# Side-chain replacements in a minibinder for a phenylacetic acid degradation protein

The target was a bacterial phenylacetic acid degradation protein.

Target sequence: MKLEEQIDQALATLLPGHLGIRIEKASPEEVVGSLIVEERLCTYGGILHGGSVMALADTLGGVGAFLNLPPDRRTSTVESKTNFVRAAKIGTKVTATSRLMNKGRTLTLWQTEVRDAEGNLLALVSQTQMVVPA

Starting minibinder: SRREEAERTAEKAKTDPEAAIALMARFTKAIQDRDEEFLEELVSSPVIQAYYARFRHLAGIFDRAQRLLRELQQ

In silico complex, binder last:
């Protein structure tokens, strides 16, 4: 089973699985994931909830950070900042690409671009993951 | 056997995050399938017990498997 499928399986009964997040690529340097905008992920007006966008980005940065650490350490989100640029409507496939911007001893910094199927930027996320003792 | 492969995965997972993910995936699948036989094999394995005792931050999935197994056996 490919790594991406194993990640999807590991998360299937947790928040990312409940949101329909799928990992399309996973590596220590880049994580790509997607979701389909279903009504249950929306706020009023059939618009993808900003919290759903943030959960997608947080999942990808968390996966990336996990892949950069030995298992006797854990990673935790210290800060995540989202700039929302454009709404995503119900029925849209949303794809997020998270890239490692800097890896230090105690921190990894991730930048995630969230886009619709036409390539329009929906959100830009900067996320800091901190290495903590297990 | 499924148990032996899971135990080998747990050994690799001590140093390899991909193996740690693979072990979590095996547990989640057993839980989703409500696979009583495999759940019992996983939770009763001394090798896997030792792994999650050492890597307690990852042990949530093991605890879930134990709870489900108890429910299935009642």
């Amino acid at each position: 089973m490919k790594l991406e499928e194993q990640i999807d399986q590991a998360l299937a009964t947790l928040l990312p699985g409940h949101l329909g997040i799928r990992i399309e690529k996973a590596s220590p340097e880049e994580v790509v994931g997607s979701l389909i905008v279903e009504e249950r992920l929306c706020t009023y007006g059939g618009i993808l909830h900003g919290g759903s966008v943030m959960a997608l980005a947080d999942t990808l940065g968390g996966v990336g950070a996990f892949l950069n650490l030995p298992p006797d350490r854990r990673t935790s989100t210290v800060e995540s900042k989202t700039n929302f640029v454009r709404a995503a409507k119900i029925g849209t496939k949303v794809t997020a690409t998270s890239r490692l911007m800097n890896k230090g001893r105690t921190l990894t910094l991730w930048q995630t671009e969230v886009r619709d199927a036409e390539g329009n930027l929906l959100a830009l996320v900067s996320q800091t993951q901190m290495v903590v003792p297990a | 056997s499924r148990r032996e492969e899971a135990e080998r995965t747990a050994e690799k997972a001590k140093t390899d995050p991909e193996a740690a993910i693979a072990l979590m995936a095996r547990f989640t699948k057993a839980i989703q399938d409500r696979d009583e036989e495999f759940l019992e094999e996983l939770v009763s394995s001394p090798v896997i017990q030792a792994y999650y005792a050492r890597f307690r931050h990852l042990a949530g999935i093991f605890d879930r498997a134990q709870r489900l197994l108890r429910e299935l056996q009642q």

All structures and binding effects described here were predicted by computation, and none was measured.

## The second helix and the target's N-terminal helix

The first step was I21A. In the binder's second helix, Ile21 lay against Gln6, Ile7 and Phe66 of the target. Predicted affinity was far lower than for the starting design, which remained the parent. The variant could not be placed reliably on the target, probably because a methyl group left empty the largely hydrophobic space that isoleucine had filled.

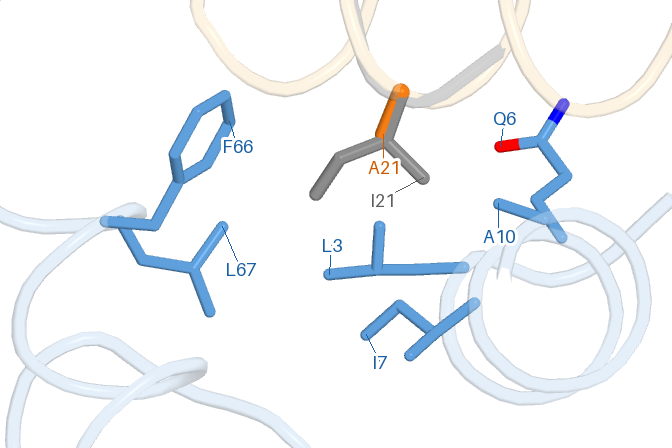
I21A laid onto the parent's pose near target Leu3, Gln6, Ile7, Ala10, Phe66 and Leu67, with the old side chain gray, the new one orange and target residues blue. The close-ups each come from a single predicted structure, whose polar contacts are dashed; only those that persist from model to model count as bonds in the text.

In T28Y+R64Q, binder Thr28 had rested on target Gln9 and Thr13, while Arg64, in the binder's fifth helix, had hydrogen-bonded to Thr13. The pair was greatly inferior by the score. No dependable complex emerged. Tyrosine may have been too large for the site and glutamine too short to reach Thr13, but their effects could not be separated.

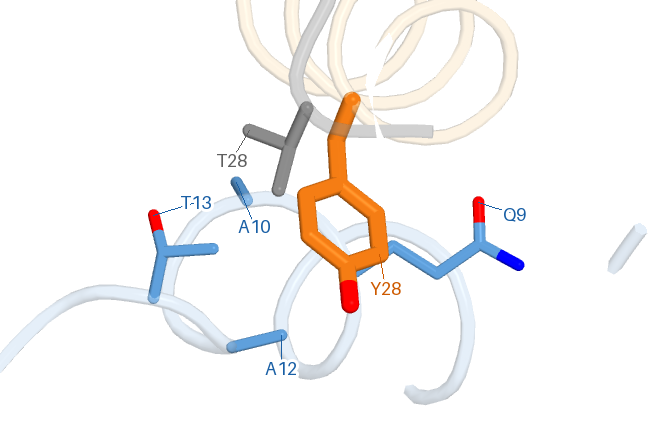
T28Y beside target Gln9, Ala10, Ala12 and Thr13.

## The Pro71 loop and the rim of the hydrophobic patch

F55W enlarged a binder loop residue that touched target Pro71 and Asp72. The modelled interaction became much weaker. Tryptophan kept both neighbours and added a hydrogen bond to the Pro71 backbone, but binder Ala20, Ala25 and Thr28 lost touch with target Phe66, Ala10 and Thr13, respectively. The larger ring seemed to have gained its local bond by unseating the second helix.

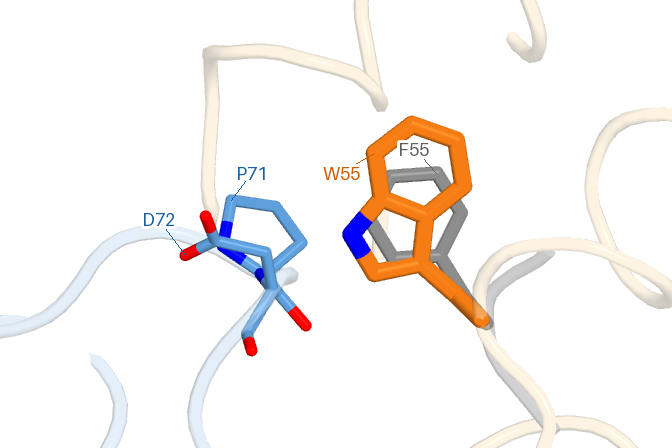
F55W with target Pro71 and Asp72.

E18D+A20S+A22L altered the start of that helix, where binder Glu18 met target Leu3, Ala20 met Phe66, and Ala22 grazed Gln6. Predicted affinity was much lower, and the binder's position became uncertain. Aspartate and serine both favor helices less than the residues they replaced, and both put polar groups near hydrophobic ones, although no single replacement could be blamed.

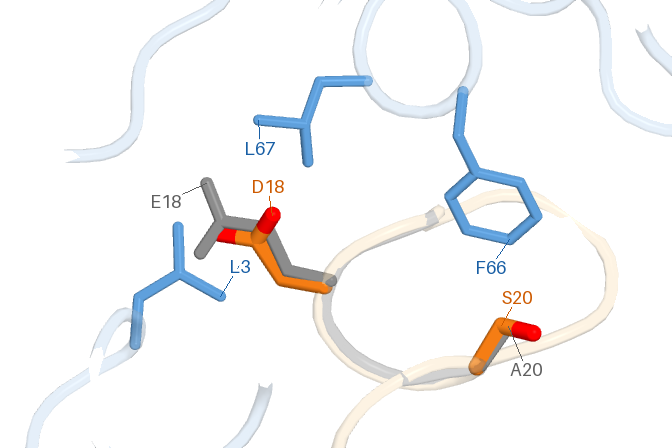
E18D and A20S near target Leu3, Phe66 and Leu67.

The next step, E18A+I61V, shortened binder Glu18, the neighbour of target Leu3, and Ile61, a fifth-helix residue without lasting target contact. This variant was superior by the score and became the parent. Ala18 only brushed target Leu3 and Gln6, and Val61 still made no stable contact. Removing a charge from beside a leucine may have helped, as may alanine's preference for helices, but a contribution from Val61 could not be excluded.

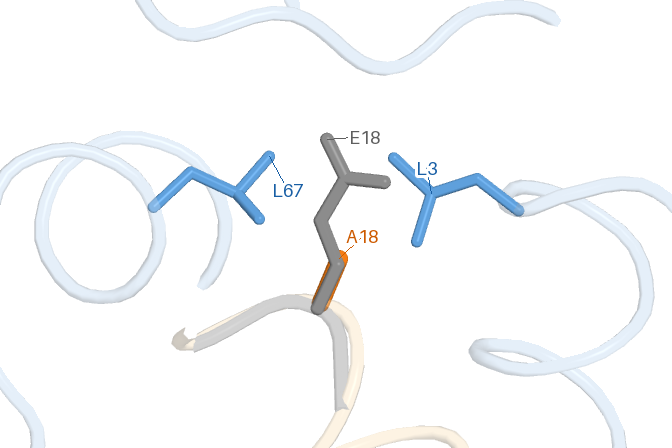
E18A near target Leu3 and Leu67.

P17Y+I21W+H57F followed. Binder Pro17 had sat against target Phe66 and Leu67, Ile21 against Gln6, Ile7 and Phe66, and His57 against Arg74 and Ala134. The modelled interaction weakened drastically, leaving no trustworthy arrangement of the chains. Large rings at both 17 and 21 plausibly overcrowded the surface around target Phe66, while the part played by H57F was unknown.

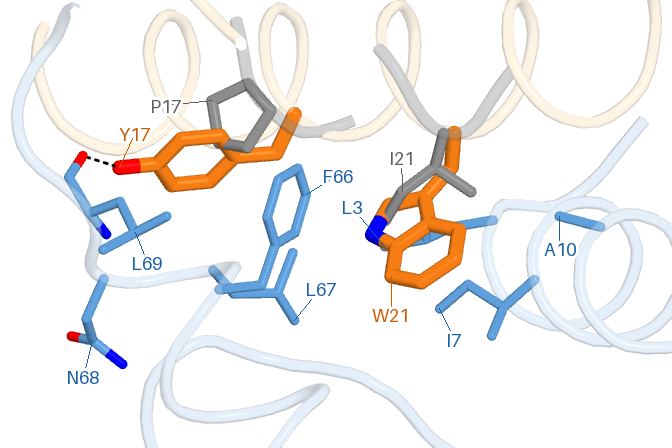
I21W and P17Y among target Leu3, Ile7, Ala10, Phe66, Leu67, Asn68 and Leu69.

## Positions outside the contact surface

S1G+R26I+F38H changed the binder's N-terminus, second helix and third helix at positions that had no persistent contact with the target. Predicted affinity was higher, and all three replacements passed into the parent. The new residues made no persistent contact either, and binder Thr28 lost its packing against target Thr13. The contacts therefore did not explain the gain, which may have arisen within the binder's own fold.

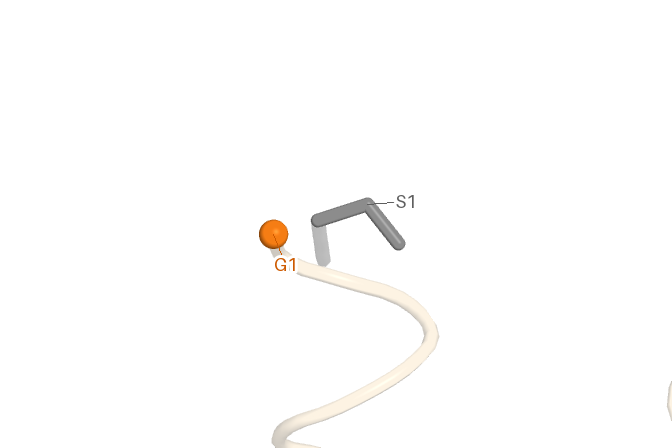
S1G, with no target residue close enough to be drawn.

## Around target Gln9, Thr13 and Phe66

A25M+K29V involved binder Ala25, which nestled among target Gln6, Gln9 and Ala10, and Lys29, which lay along Gln9. By the score it was far inferior to the parent. Met25 retained the same neighbours, but Val29 scarcely reached target Gln9, which also lost its packing with binder Thr28 and its hydrogen bond with Gln32. Methionine may have wedged the helices apart, and valine's modest helix propensity could have added to the cost.

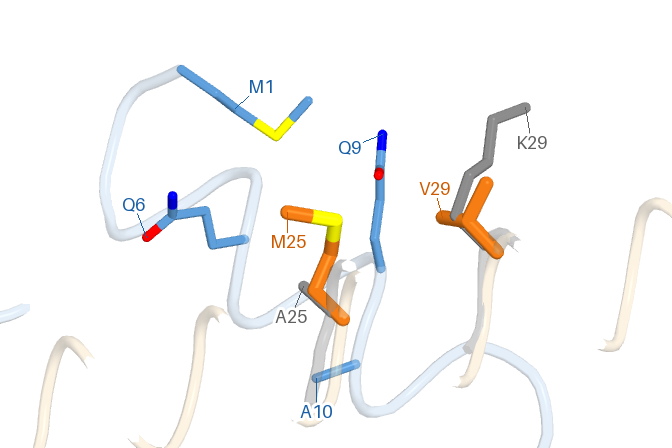
A25M and K29V with target Met1, Gln6, Gln9 and Ala10.

P17Y was then made alone, replacing the binder proline that touched target Phe66 and Leu67. Predicted affinity was again far lower. Tyrosine reached target Phe66, Leu69, Pro70 and Pro71 and hydrogen-bonded to the backbones of Pro70 and Arg73. Binder Ile21 picked up target Leu3, but Ala20 parted from Phe66. As with F55W, a large ring appeared to have displaced the helix, and the added contacts did not compensate.

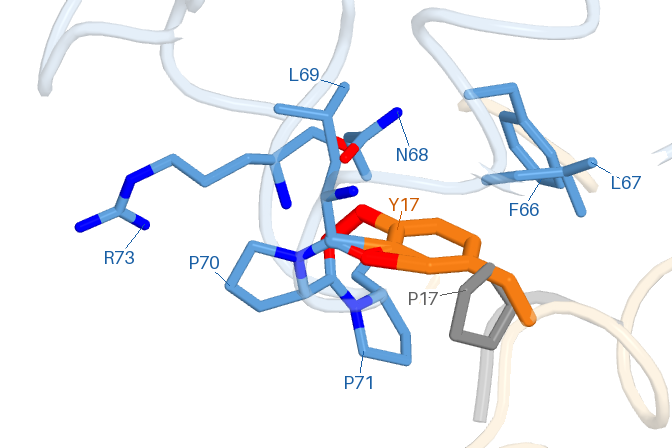
P17Y among target Phe66, Leu67, Asn68, Leu69, Pro70, Pro71 and Arg73.

In T28V+Q32E, binder Thr28 had leaned on target Gln9, and Gln32 had hydrogen-bonded to Gln9 while touching Thr13. The modelled interaction got weaker. Val28 contacted target Gln9 and Ala10, and Glu32 preserved the glutamine's interactions, but binder Ala25 no longer met Ala10. Either a small shift in packing or the new charge near the target's acidic N-terminal helix might have been responsible.

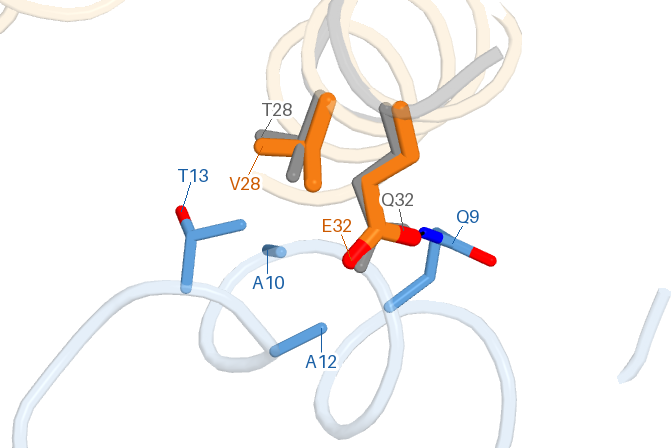
T28V and Q32E beside target Gln9, Ala10, Ala12 and Thr13.

K14E+T28R+K29E replaced Lys14, a first-helix binder residue that skimmed target Pro71, together with Thr28 and Lys29, both in contact with target Gln9. The result was greatly inferior by the score, with no well-defined binding mode. Arginine, like tyrosine earlier, may not have fitted at position 28, although the two charge reversals could also have mattered.

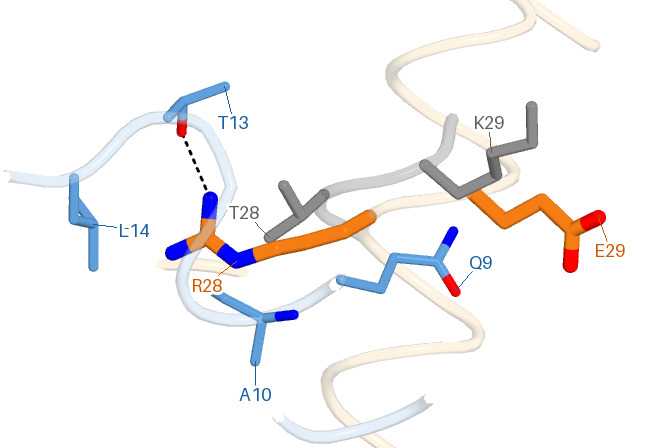
T28R and K29E near target Gln9, Ala10, Thr13 and Leu14.

## The fifth helix and its neighbours

R64Y exchanged only the binder arginine that hydrogen-bonded to target Thr13. Predicted affinity was lower. The tyrosine formed no lasting contact with the target, suggesting that this position needed the reach and flexibility of arginine to deliver a hydrogen-bond donor.

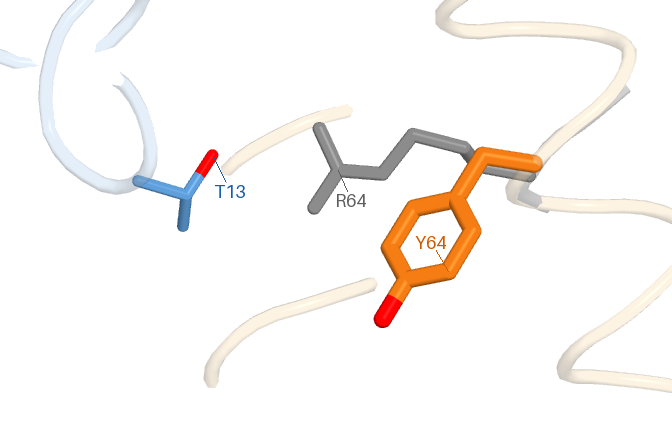
R64Y with target Thr13.

Q32V+H57S removed binder Gln32, which bonded to target Gln9 and touched Thr13, and His57, which rested on target Arg74 and Ala134. The modelled interaction weakened. Val32 made only marginal contact with Thr13, and Ser57 kept Arg74 alone. Binder Ile21 gained target Leu3, and the Ala25 backbone gained a hydrogen bond to target Gln9, but these apparently did not offset what the shorter side chains had given up.

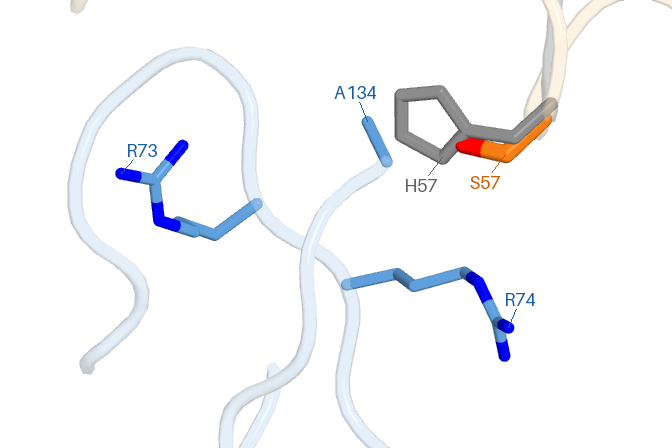
H57S near target Arg73, Arg74 and Ala134.

## Along the second helix

Before A18L+I21L+K29Q, binder Ala18 lightly touched target Leu3, Gln6 and Leu67, Ile21 occupied its site among Gln6, Ile7 and Phe66, and Lys29 lay on Gln9. The combination had a much lower predicted affinity. Leu18 packed against target Leu3 and Gln29 added a hydrogen bond to Gln9, whereas Leu21 held Ile7 and Phe66 but lost Gln6. Because leucine and isoleucine differ only in branching, shape at position 21 was a plausible cause, though it was not isolated.

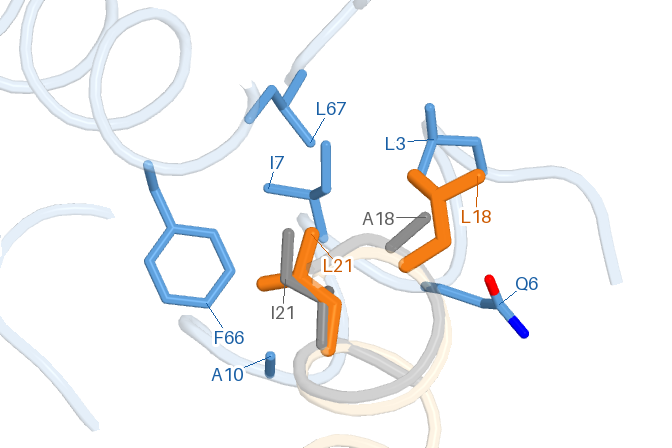
I21L and A18L with target Leu3, Gln6, Ile7, Ala10, Phe66 and Leu67.

P17Q+M24A changed binder Pro17, next to target Phe66 and Leu67, and Met24, which just reached target Ala10. Predicted affinity was essentially unchanged, and the parent was retained. Gln17 touched target Phe66 and Leu69 and hydrogen-bonded to the Phe66 backbone, while Ala24 stayed at the fringe of Ala10. Position 17 thus seemed able to accept a flexible side chain where a bulky ring had been costly.

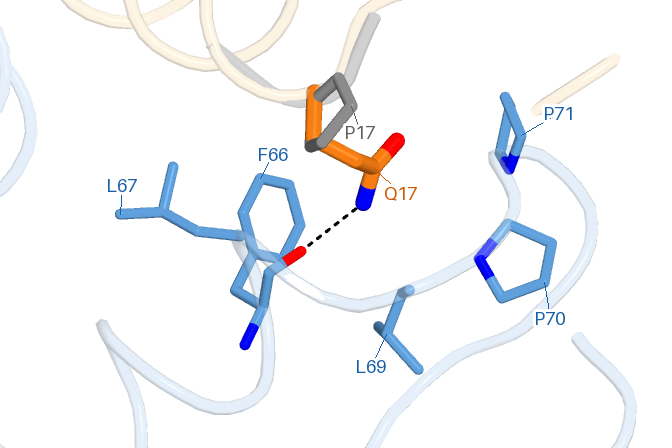
P17Q among target Phe66, Leu67, Leu69, Pro70 and Pro71.

T15S+M24A+K29A trimmed binder Thr15 and Met24, in glancing contact with target Pro71 and Ala10 respectively, and Lys29, which lay against target Gln9. The variant was level with the parent by the score and was not carried forward. Each smaller residue kept the corresponding contact. Lysine's length and charge therefore appeared dispensable at position 29, which hinted that earlier losses involving this site owed more to the accompanying replacements.

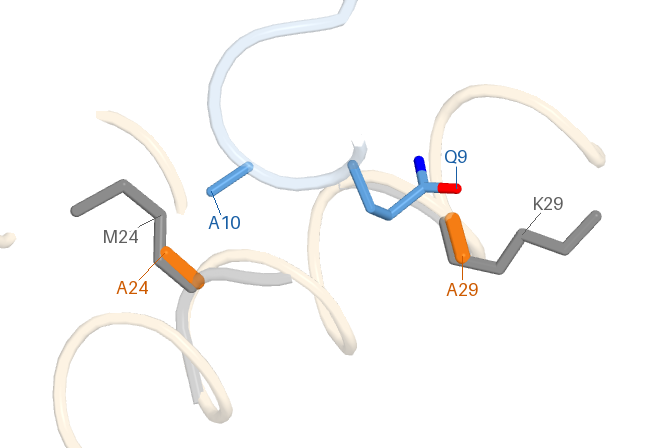
K29A and M24A beside target Gln9 and Ala10.

I21M+K29H+R64Y combined replacements of binder Ile21, seated on target Gln6, Ile7 and Phe66, of Lys29 on Gln9, and of Arg64, bonded to Thr13. The modelled interaction was far weaker. Met21 exchanged target Gln6 for Ala10, His29 remained on Gln9, and Tyr64 again made no stable contact, although binder Thr28 regained target Thr13. R64Y alone had cost less, so the other replacements probably contributed, with the altered fit at position 21 the likelier cause.

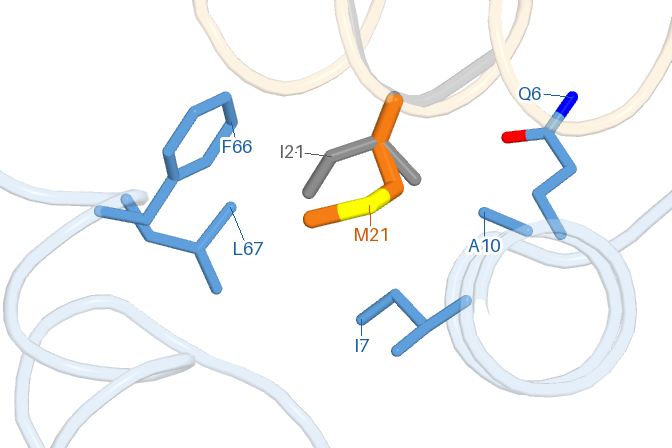
I21M with target Gln6, Ile7, Ala10, Phe66 and Leu67.

A22Y enlarged a binder residue that had only grazed target Gln6. Predicted affinity was higher, and the variant became the parent. Tyr22 packed against Gln6, and binder Thr15 settled onto target Pro71. At this edge of the interface, a flat ring presumably had room to cover the glutamine without displacing the helix. Leucine had appeared here in a much poorer variant, but only alongside other replacements.

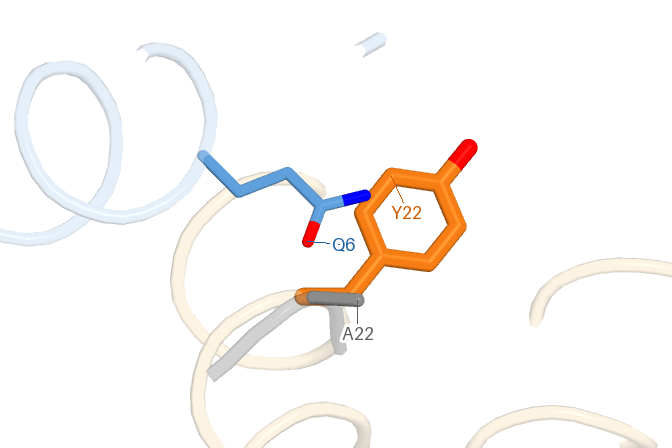
A22Y with target Gln6.

## The resulting interface

The best design carried S1G+E18A+A22Y+R26I+F38H+I61V. It was far superior to the starting design by the score, and its interface was predicted with confidence.

Final sequence: GRREEAERTAEKAKTDPAAAIYLMAIFTKAIQDRDEEHLEELVSSPVIQAYYARFRHLAGVFDRAQRLLRELQQ

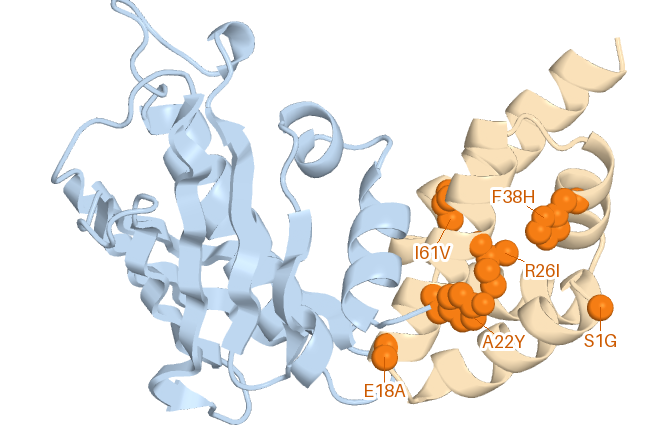
The whole final complex, with the target pale blue, the binder pale orange and side chains that differ from the start as orange spheres.

The predictions favored a binder whose second helix lay closely along the target's N-terminal helix and Phe66. At its centre they favored isoleucine at binder position 21, against target Gln6, Ile7 and Phe66, since every variant with another residue there fared much worse. Small side chains at binder positions 20, 25 and 28 accompanied this close fit. Proline or glutamine suited position 17, alanine suited 18, and tyrosine at 22 usefully covered target Gln6, while positions 15, 24 and 29 tolerated trimming.

Around this core, the preferred design kept binder Gln32 and Arg64 as hydrogen-bond partners for target Gln9 and Thr13. Binder Phe55 lay against target Asp72, which also formed a salt bridge with binder Arg54. Binder His57 met target Arg74 and Ala134, and binder Leu58 gave further cover to target Phe66.

The predictions argued against tyrosine at binder position 17, tryptophan at 55, and shrinking Ile21 or removing Arg64. Less directly, they disfavored bulk at 25 and 28. Above all, they gave no reward for an extra hydrogen bond obtained at the expense of the second helix's fit.